Biochemist: The target is a DUF1905 domain-containing protein from Actinomycetota: MVTKFKGVMIEWRGPSPFYFVPIPEGPSKKIKAMAAQLSYGWGVIPVLGKIGKTDFSTALIPKDGLYYLPIKNAVRFAEKLEVGSEVSVSISVGS

The starting nanobody is: QVQLVESGGGLVQPGGSLRLSCAASGFTIDDYVMAWFRQAPGKEREGVSWLFSILNTTTYVDSVKDRFTISRHNANNTVYLQMNMLKPEDTAIYYCAAISNDNIGHRPGDFDYWGQGTQVTVSS

In silico complex, binder last:
């Protein structure tokens, strides 16, 4: 299943900075329902994502009742993404 | 130099418990996904538990759910796997693995760093 959404890229500060796009409530609910069908896996929700021209893979992070999409540095640099900017995202869950 | 060192394996009777440790050096675990994998004789390496360390988000393979608990202790930069209610089918070499938060993955081939493994044997 392919899910498209827009979100604002945020920075999470730990020892090193890490970047996410929160997935809106509607798409997050759909992903949660689909995740229940992963009984043969080990509970990680892998995704293939696309932002602009750049394809990438990662895994979703549950937080505050939503899913957050990690944004790799390679994607951020290739698409010139800035913290606070709205990002159009396409993801495919389960890959 | 990045290094992962597992300890805590051994021989235990069915129904017993073990706690595995994975001491990490060369990086802080908060910047990494930490995971336990296992490999039983004649089988492929499989994921057991996955930890997104900074948020303490955890997952488990269904066969160990409610029996195994992954945890972390930042002061000594160590991840643990508490294994309770052990069964003969849990017999395997257990490996600690790590991948940077910038390259999060879920398959053995996605992980850049591996320990040498620690043997767990559950015998009737």

Where do they meet?

Structural biologist: All the structures and binding effects here are inferred by computation, not observed. Numbering runs sequentially along each chain, with no antibody scheme. The nanobody's CDR1 lies against the target's Pro15–Ser16 loop, and CDR2 covers target Trp12, Phe18, Phe20 and Ile61. CDR3 reaches target Pro70, Lys72 and Asn73, while target Trp42 rests against the framework and neighbouring residues.

Biochemist: Is glutamine in place of the binder's Asn103 favourable?

Structural biologist: No, it is predicted to be strongly unfavourable. Asn103 in CDR3 hydrogen-bonds to target Lys72, which glutamine only grazes. The amide is the same, so the extra methylene probably misplaces it.

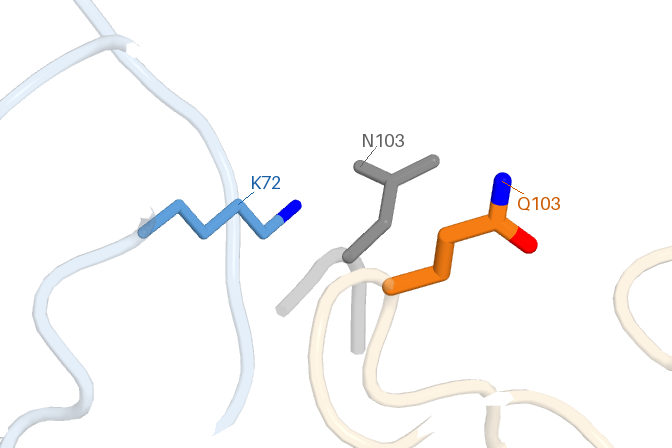
Glutamine (orange) in place of Asn103 (gray), with target Lys72 (blue). Each close-up shows one of several predicted models, with close polar atoms joined by dashes; the text goes by what most predictions agree on, which may be fewer bonds.

Biochemist: How would binding shift with arginine in place of Asn103?

Structural biologist: It would likely weaken greatly. The bond to target Lys72 goes, and arginine finds no lasting partner. Its charge suits a lysine poorly, but neutral glutamine also loses, so length may be the shared problem.

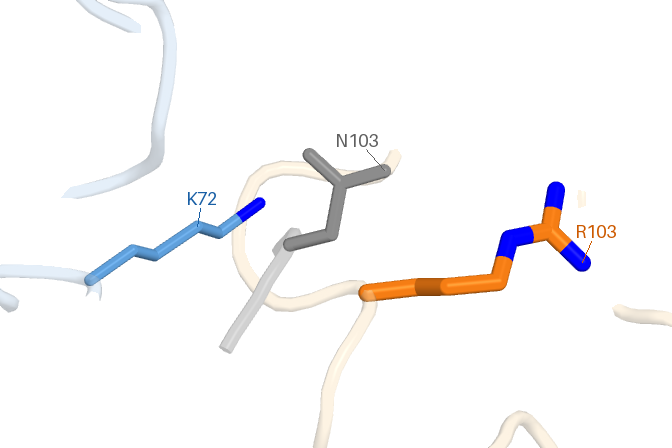
Arginine in place of Asn103, with target Lys72.

Biochemist: Is tyrosine in place of Phe52, with glycine in place of Asp102, a gain or a loss?

Structural biologist: A large predicted loss. In the incumbent, the best design so far, CDR2's Phe52 touches target Phe18, Phe20 and Ile61, while CDR3's Asp102 meets target Lys72 and hydrogen-bonds to the Asn73 backbone. The variant cannot be placed reliably, so its contacts are unknown and either mutation could be responsible.

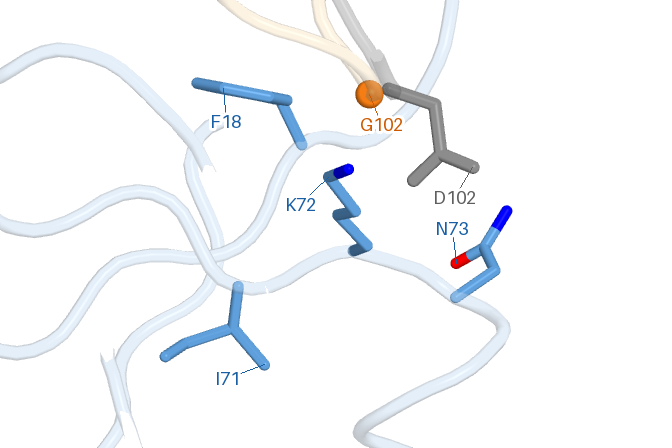
Glycine in place of Asp102, laid onto the earlier pose, with target Phe18, Lys72 and Asn73.

Biochemist: Does phenylalanine in place of Leu55, with serine in place of Thr59, raise, lower or preserve binding?

Structural biologist: It lowers predicted binding. Both sit in CDR2. The ring keeps leucine's contacts with target Trp12 and Lys63 and adds Phe20, Ile61 and Tyr68. Serine keeps the hydrogen bond to the target's Trp42 backbone but, lacking threonine's methyl, loses Gly43. This variant cannot separate their effects.

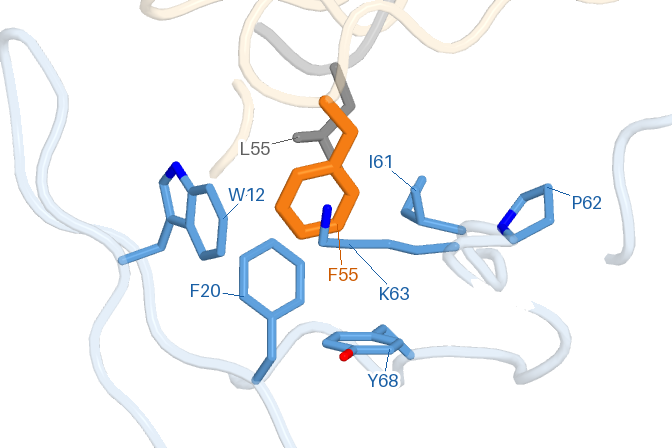
Phenylalanine in place of Leu55, with target Trp12, Phe20, Ile61, Lys63 and Tyr68.

Biochemist: Is glutamate in place of Asp30, with methionine in place of Ile54, favourable?

Structural biologist: Yes, it is predicted to be, and this variant becomes the incumbent. Glutamate in CDR1 touches target Pro15, as aspartate does. Methionine in CDR2 keeps target Trp12 and trades Gly14 for Phe18. A flexible, sulfur-containing chain plausibly suits those rings, though the credit belongs to the pair.

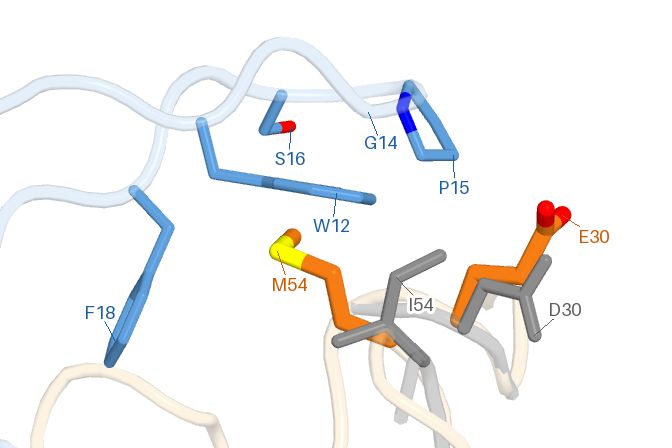
Methionine in place of Ile54 and glutamate in place of Asp30, with target Trp12, Gly14, Pro15 and Phe18.

Biochemist: How would binding shift with glutamate in place of Asp31 and valine in place of Ile104?

Structural biologist: It would likely weaken greatly. Asp31 in CDR1 hydrogen-bonds to both the side chain and backbone of target Ser16, and the longer glutamate loses the backbone bond. Valine in CDR3 keeps isoleucine's contacts with target Ala59 and Pro70. That makes glutamate the likelier cause, without proving it.

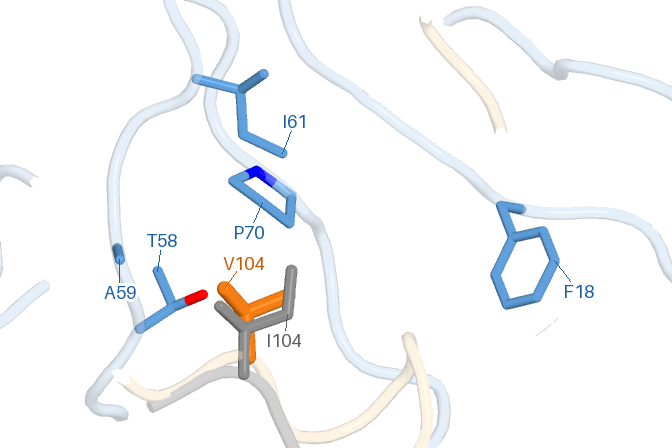
Valine in place of Ile104, with target Ala59 and Pro70.

Biochemist: Is proline in place of Met54, with glutamine in place of Thr57, a gain or a loss?

Structural biologist: Seemingly a loss, by prediction. Proline keeps target Trp12 and Phe18 and adds Phe20, while glutamine, also in CDR2, leaves target Ile61 and Pro62 for Trp42 and Lys63. The nanobody repositions, and its Ala35 and Phe37 lose target Trp42. Either a stiffened loop or the longer glutamine might drive that.

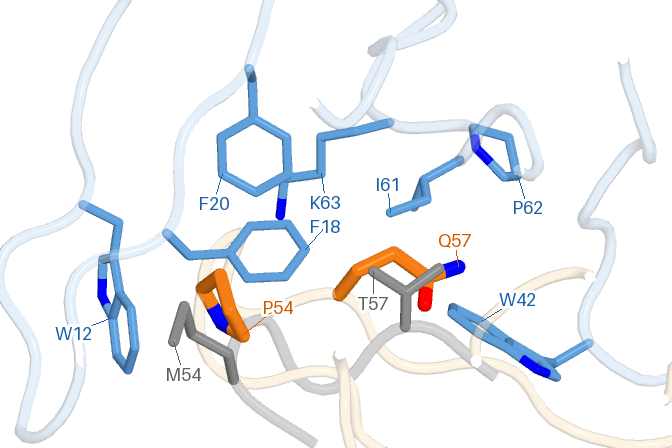
Proline in place of Met54 and glutamine in place of Thr57, with target Trp12, Phe18, Trp42, Pro62 and Lys63.

Biochemist: Does glycine in place of Leu55 raise, lower or preserve binding?

Structural biologist: It lowers it in the prediction. Leucine lies against target Trp12 and Lys63, whereas glycine merely brushes Trp12. The position seems to need nonpolar bulk.

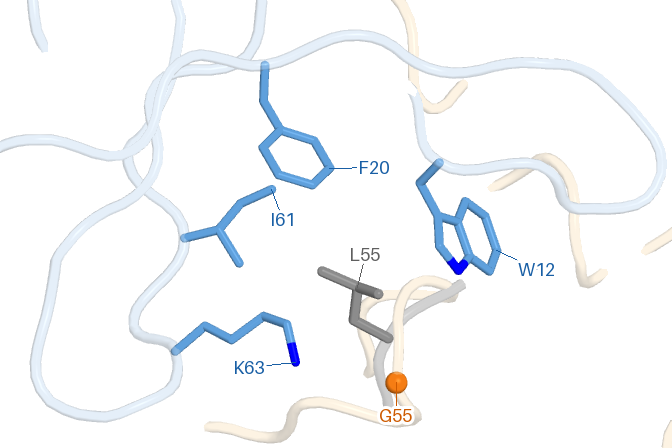
Glycine in place of Leu55, with target Trp12 and Lys63.

Biochemist: Is serine in place of His106 favourable?

Structural biologist: No, it is computed to be unfavourable. This CDR3 histidine rests against target Tyr40, Val44 and Pro46, and serine, presumably too small, keeps none of them. The binder also moves, loosening CDR1 from the target's Pro15–Ser16 loop.

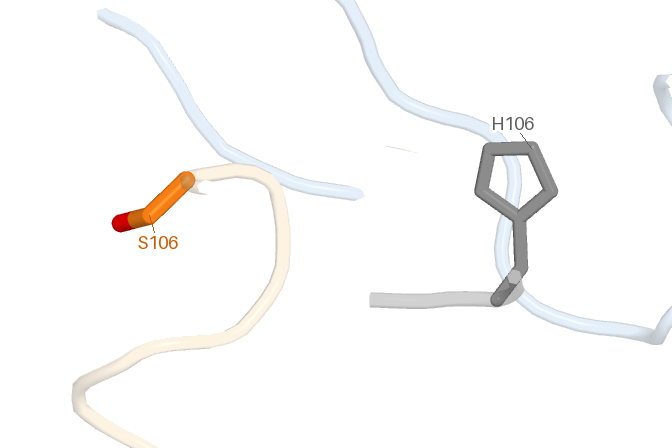
Serine in place of His106, with the old binder laid onto the new pose and no target residue close enough to draw.

Biochemist: How would binding shift with phenylalanine in place of Thr28?

Structural biologist: It would probably not shift. Either side chain at this CDR1 position touches just target Pro15, so the ring appears to add nothing useful. Threonine stays.

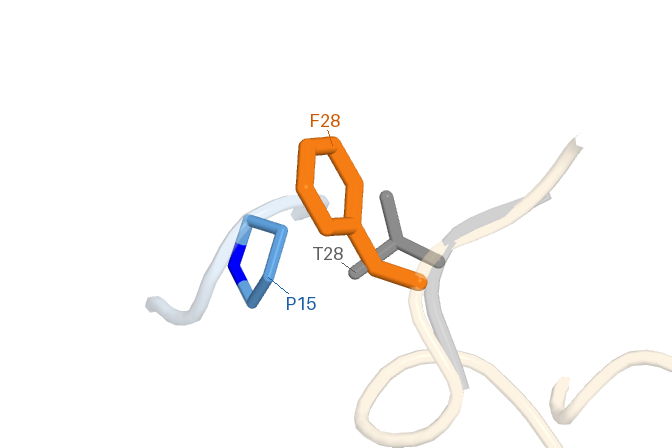
Phenylalanine in place of Thr28, with target Pro15.

Biochemist: Is serine in place of Asp102 a gain or a loss?

Structural biologist: A predicted loss. Serine gives up aspartate's hold on target Asn73 and hardly reaches Lys72. The binder settles differently, and its Asp31 loses both bonds to target Ser16. A carboxylate beside the lysine probably helps set the orientation.

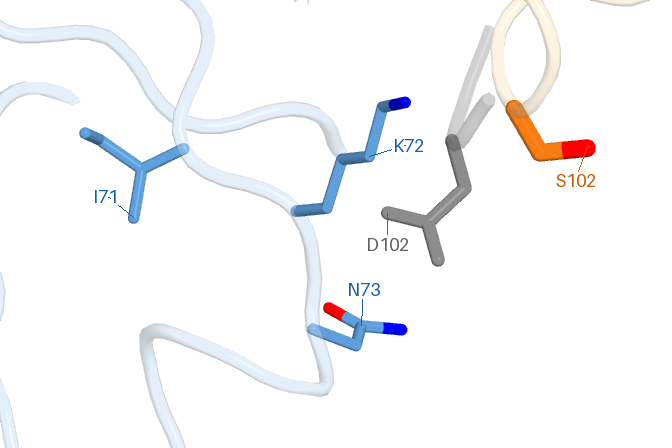
Serine in place of Asp102, with target Lys72 and Asn73.

Biochemist: Does aspartate in place of Phe52, together with serine in place of Asp102, raise, lower or preserve binding?

Structural biologist: It lowers predicted binding sharply, and no trustworthy arrangement emerges. The serine alone costs less, which implicates Asp52. Putting a charge where phenylalanine meets target Phe18 and Ile61 is probably costly.

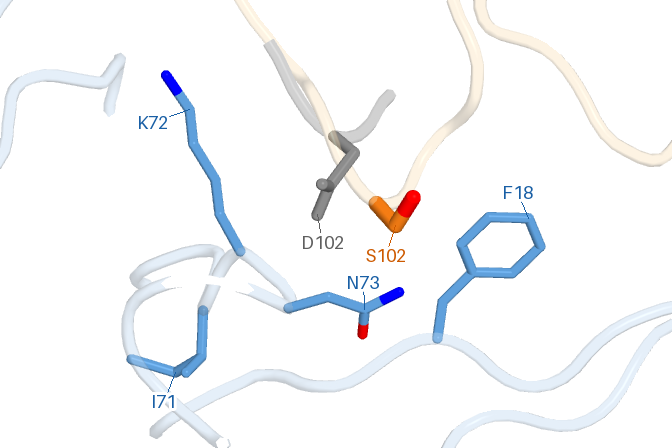
Serine in place of Asp102, with target Phe18, Lys72 and Asn73.

Biochemist: Is histidine in place of Asn101, with methionine in place of Asp102, favourable?

Structural biologist: No, the prediction is strongly unfavourable. Histidine keeps asparagine's contact with target Phe18. Methionine makes a backbone hydrogen bond to target Lys72 but loses Asn73, and the binder reorients. That fits a need for aspartate at 102, although histidine may contribute.

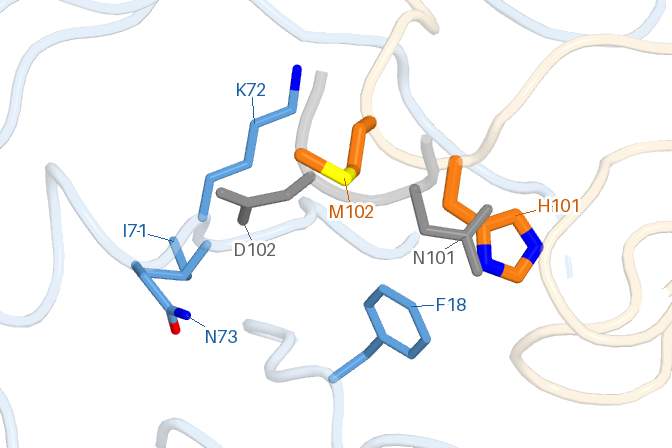
Methionine in place of Asp102 and histidine in place of Asn101, with target Phe18, Lys72 and Asn73.

Biochemist: How would binding shift with tryptophan in place of Asp31 and histidine in place of Ile104?

Structural biologist: It would likely weaken greatly. Tryptophan spreads over target Trp12, Gly14 and Pro15 but forfeits the Ser16 hydrogen bonds. Histidine keeps target Pro70 and trades Ala59 for Phe18 and Phe20. The binder is displaced, and either ring could be the reason.

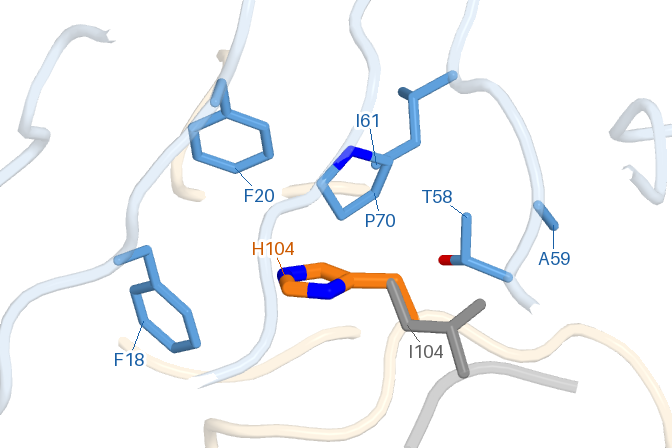
Histidine in place of Ile104, with target Phe18, Phe20, Ala59 and Pro70.

Biochemist: Is tyrosine in place of Asp31 a gain or a loss?

Structural biologist: A large loss, as modelled. Tyrosine keeps target Pro15 but neither bond to Ser16, and the binder's Thr28 and Glu30 come away from Pro15. This single mutation suggests that the short aspartate fastens CDR1, consistent with the glutamate and tryptophan variants.

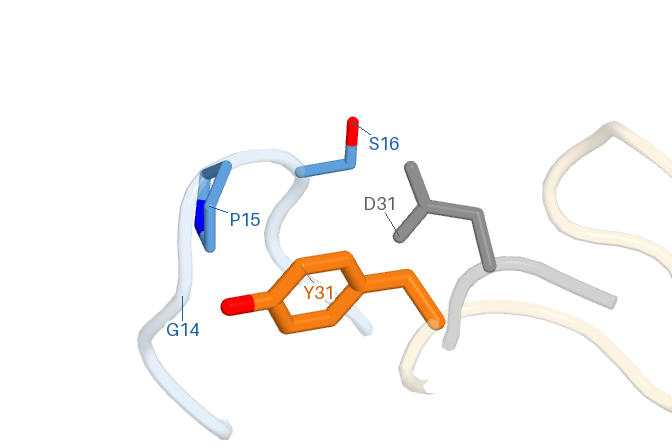
Tyrosine in place of Asp31, with target Gly14, Pro15 and Ser16.

Biochemist: Does methionine in place of Thr28 raise, lower or preserve binding?

Structural biologist: It roughly preserves predicted binding. Like threonine and phenylalanine, methionine touches only target Pro15. The position seems tolerant, and the incumbent stands.

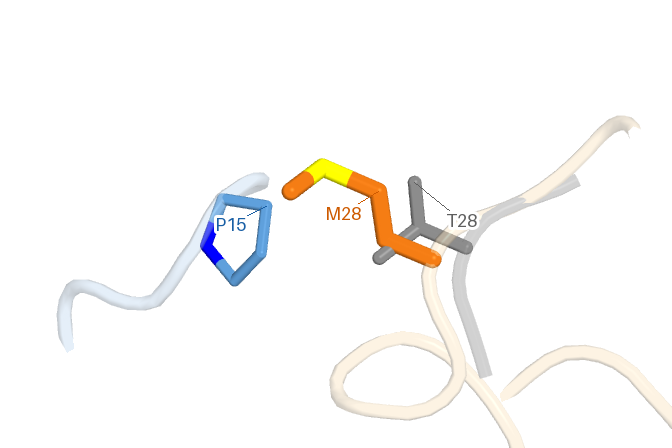
Methionine in place of Thr28, with target Pro15.

Biochemist: Is phenylalanine in place of Leu55 favourable on its own?

Structural biologist: Yes, it is predicted to be favourable, giving a new incumbent. The ring again adds target Phe20, Ile61 and Tyr68 to Trp12 and Lys63, apparently filling a largely hydrophobic patch better than leucine. That casts suspicion on Ser59 in the earlier pair, although that variant also lacked Glu30 and Met54.

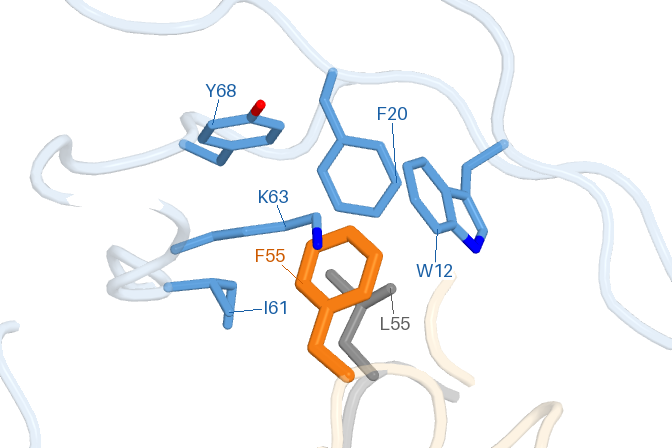
Phenylalanine in place of Leu55, with target Trp12, Phe20, Ile61, Lys63 and Tyr68.

Biochemist: How would binding shift with phenylalanine in place of Ile104?

Structural biologist: It would likely weaken greatly. In this incumbent, isoleucine touches target Pro70. The ring adds Ala59 and Ile61, but the binder's His106 and Arg107 lose target Tyr40, and its Met54 loses target Phe20. The bulk may disturb CDR3, though these contacts do not fully explain so large a drop.

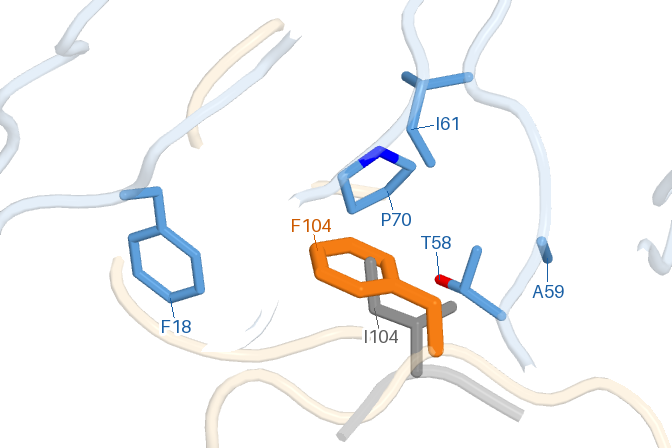
Phenylalanine in place of Ile104, with target Ala59, Ile61 and Pro70.

Biochemist: Which design is best overall?

Structural biologist: The one carrying Glu30, Met54 and Phe55, which has a confidently modelled interface and is predicted to bind better than the start: QVQLVESGGGLVQPGGSLRLSCAASGFTIEDYVMAWFRQAPGKEREGVSWLFSMFNTTTYVDSVKDRFTISRHNANNTVYLQMNMLKPEDTAIYYCAAISNDNIGHRPGDFDYWGQGTQVTVSS

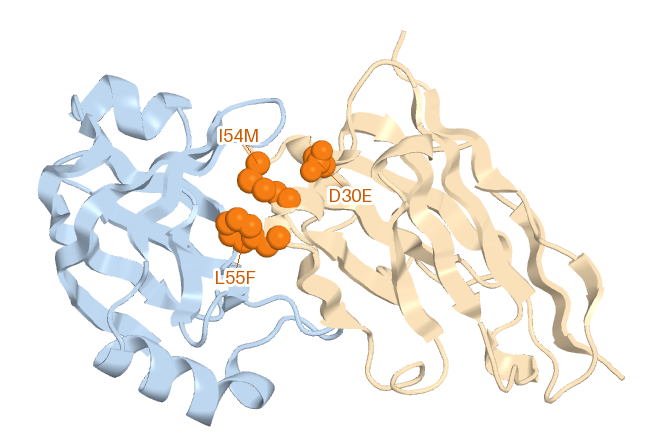
The final complex, with the target pale blue, the binder pale orange and side chains that differ from the start as orange spheres.

Biochemist: What does this target want from a binder?

Structural biologist: The predictions favour hydrophobic CDR2 side chains over target Trp12, Phe18, Phe20, Ile61 and Tyr68: phenylalanine at 52 and 55, and methionine at 54, supported only alongside Glu30. They also favour short polar residues at the edges, with binder Asp31 at target Ser16, and binder Asp102 and Asn103 at target Lys72 and Asn73. Binder Ile104 appears to suit target Pro70, and binder His106 the surface of Tyr40, Val44 and Pro46. Binder Thr59 and the contacts around target Trp42 look worth keeping, on less direct evidence, while position 28 is permissive.

The predictions argue against longer side chains at 31 and 103, removing the carboxylate at 102, an acid at 52, tiny residues at 55 or 106, and a bulky ring at 104. Extra contacts seem to help only when the existing hydrogen bonds and orientation survive.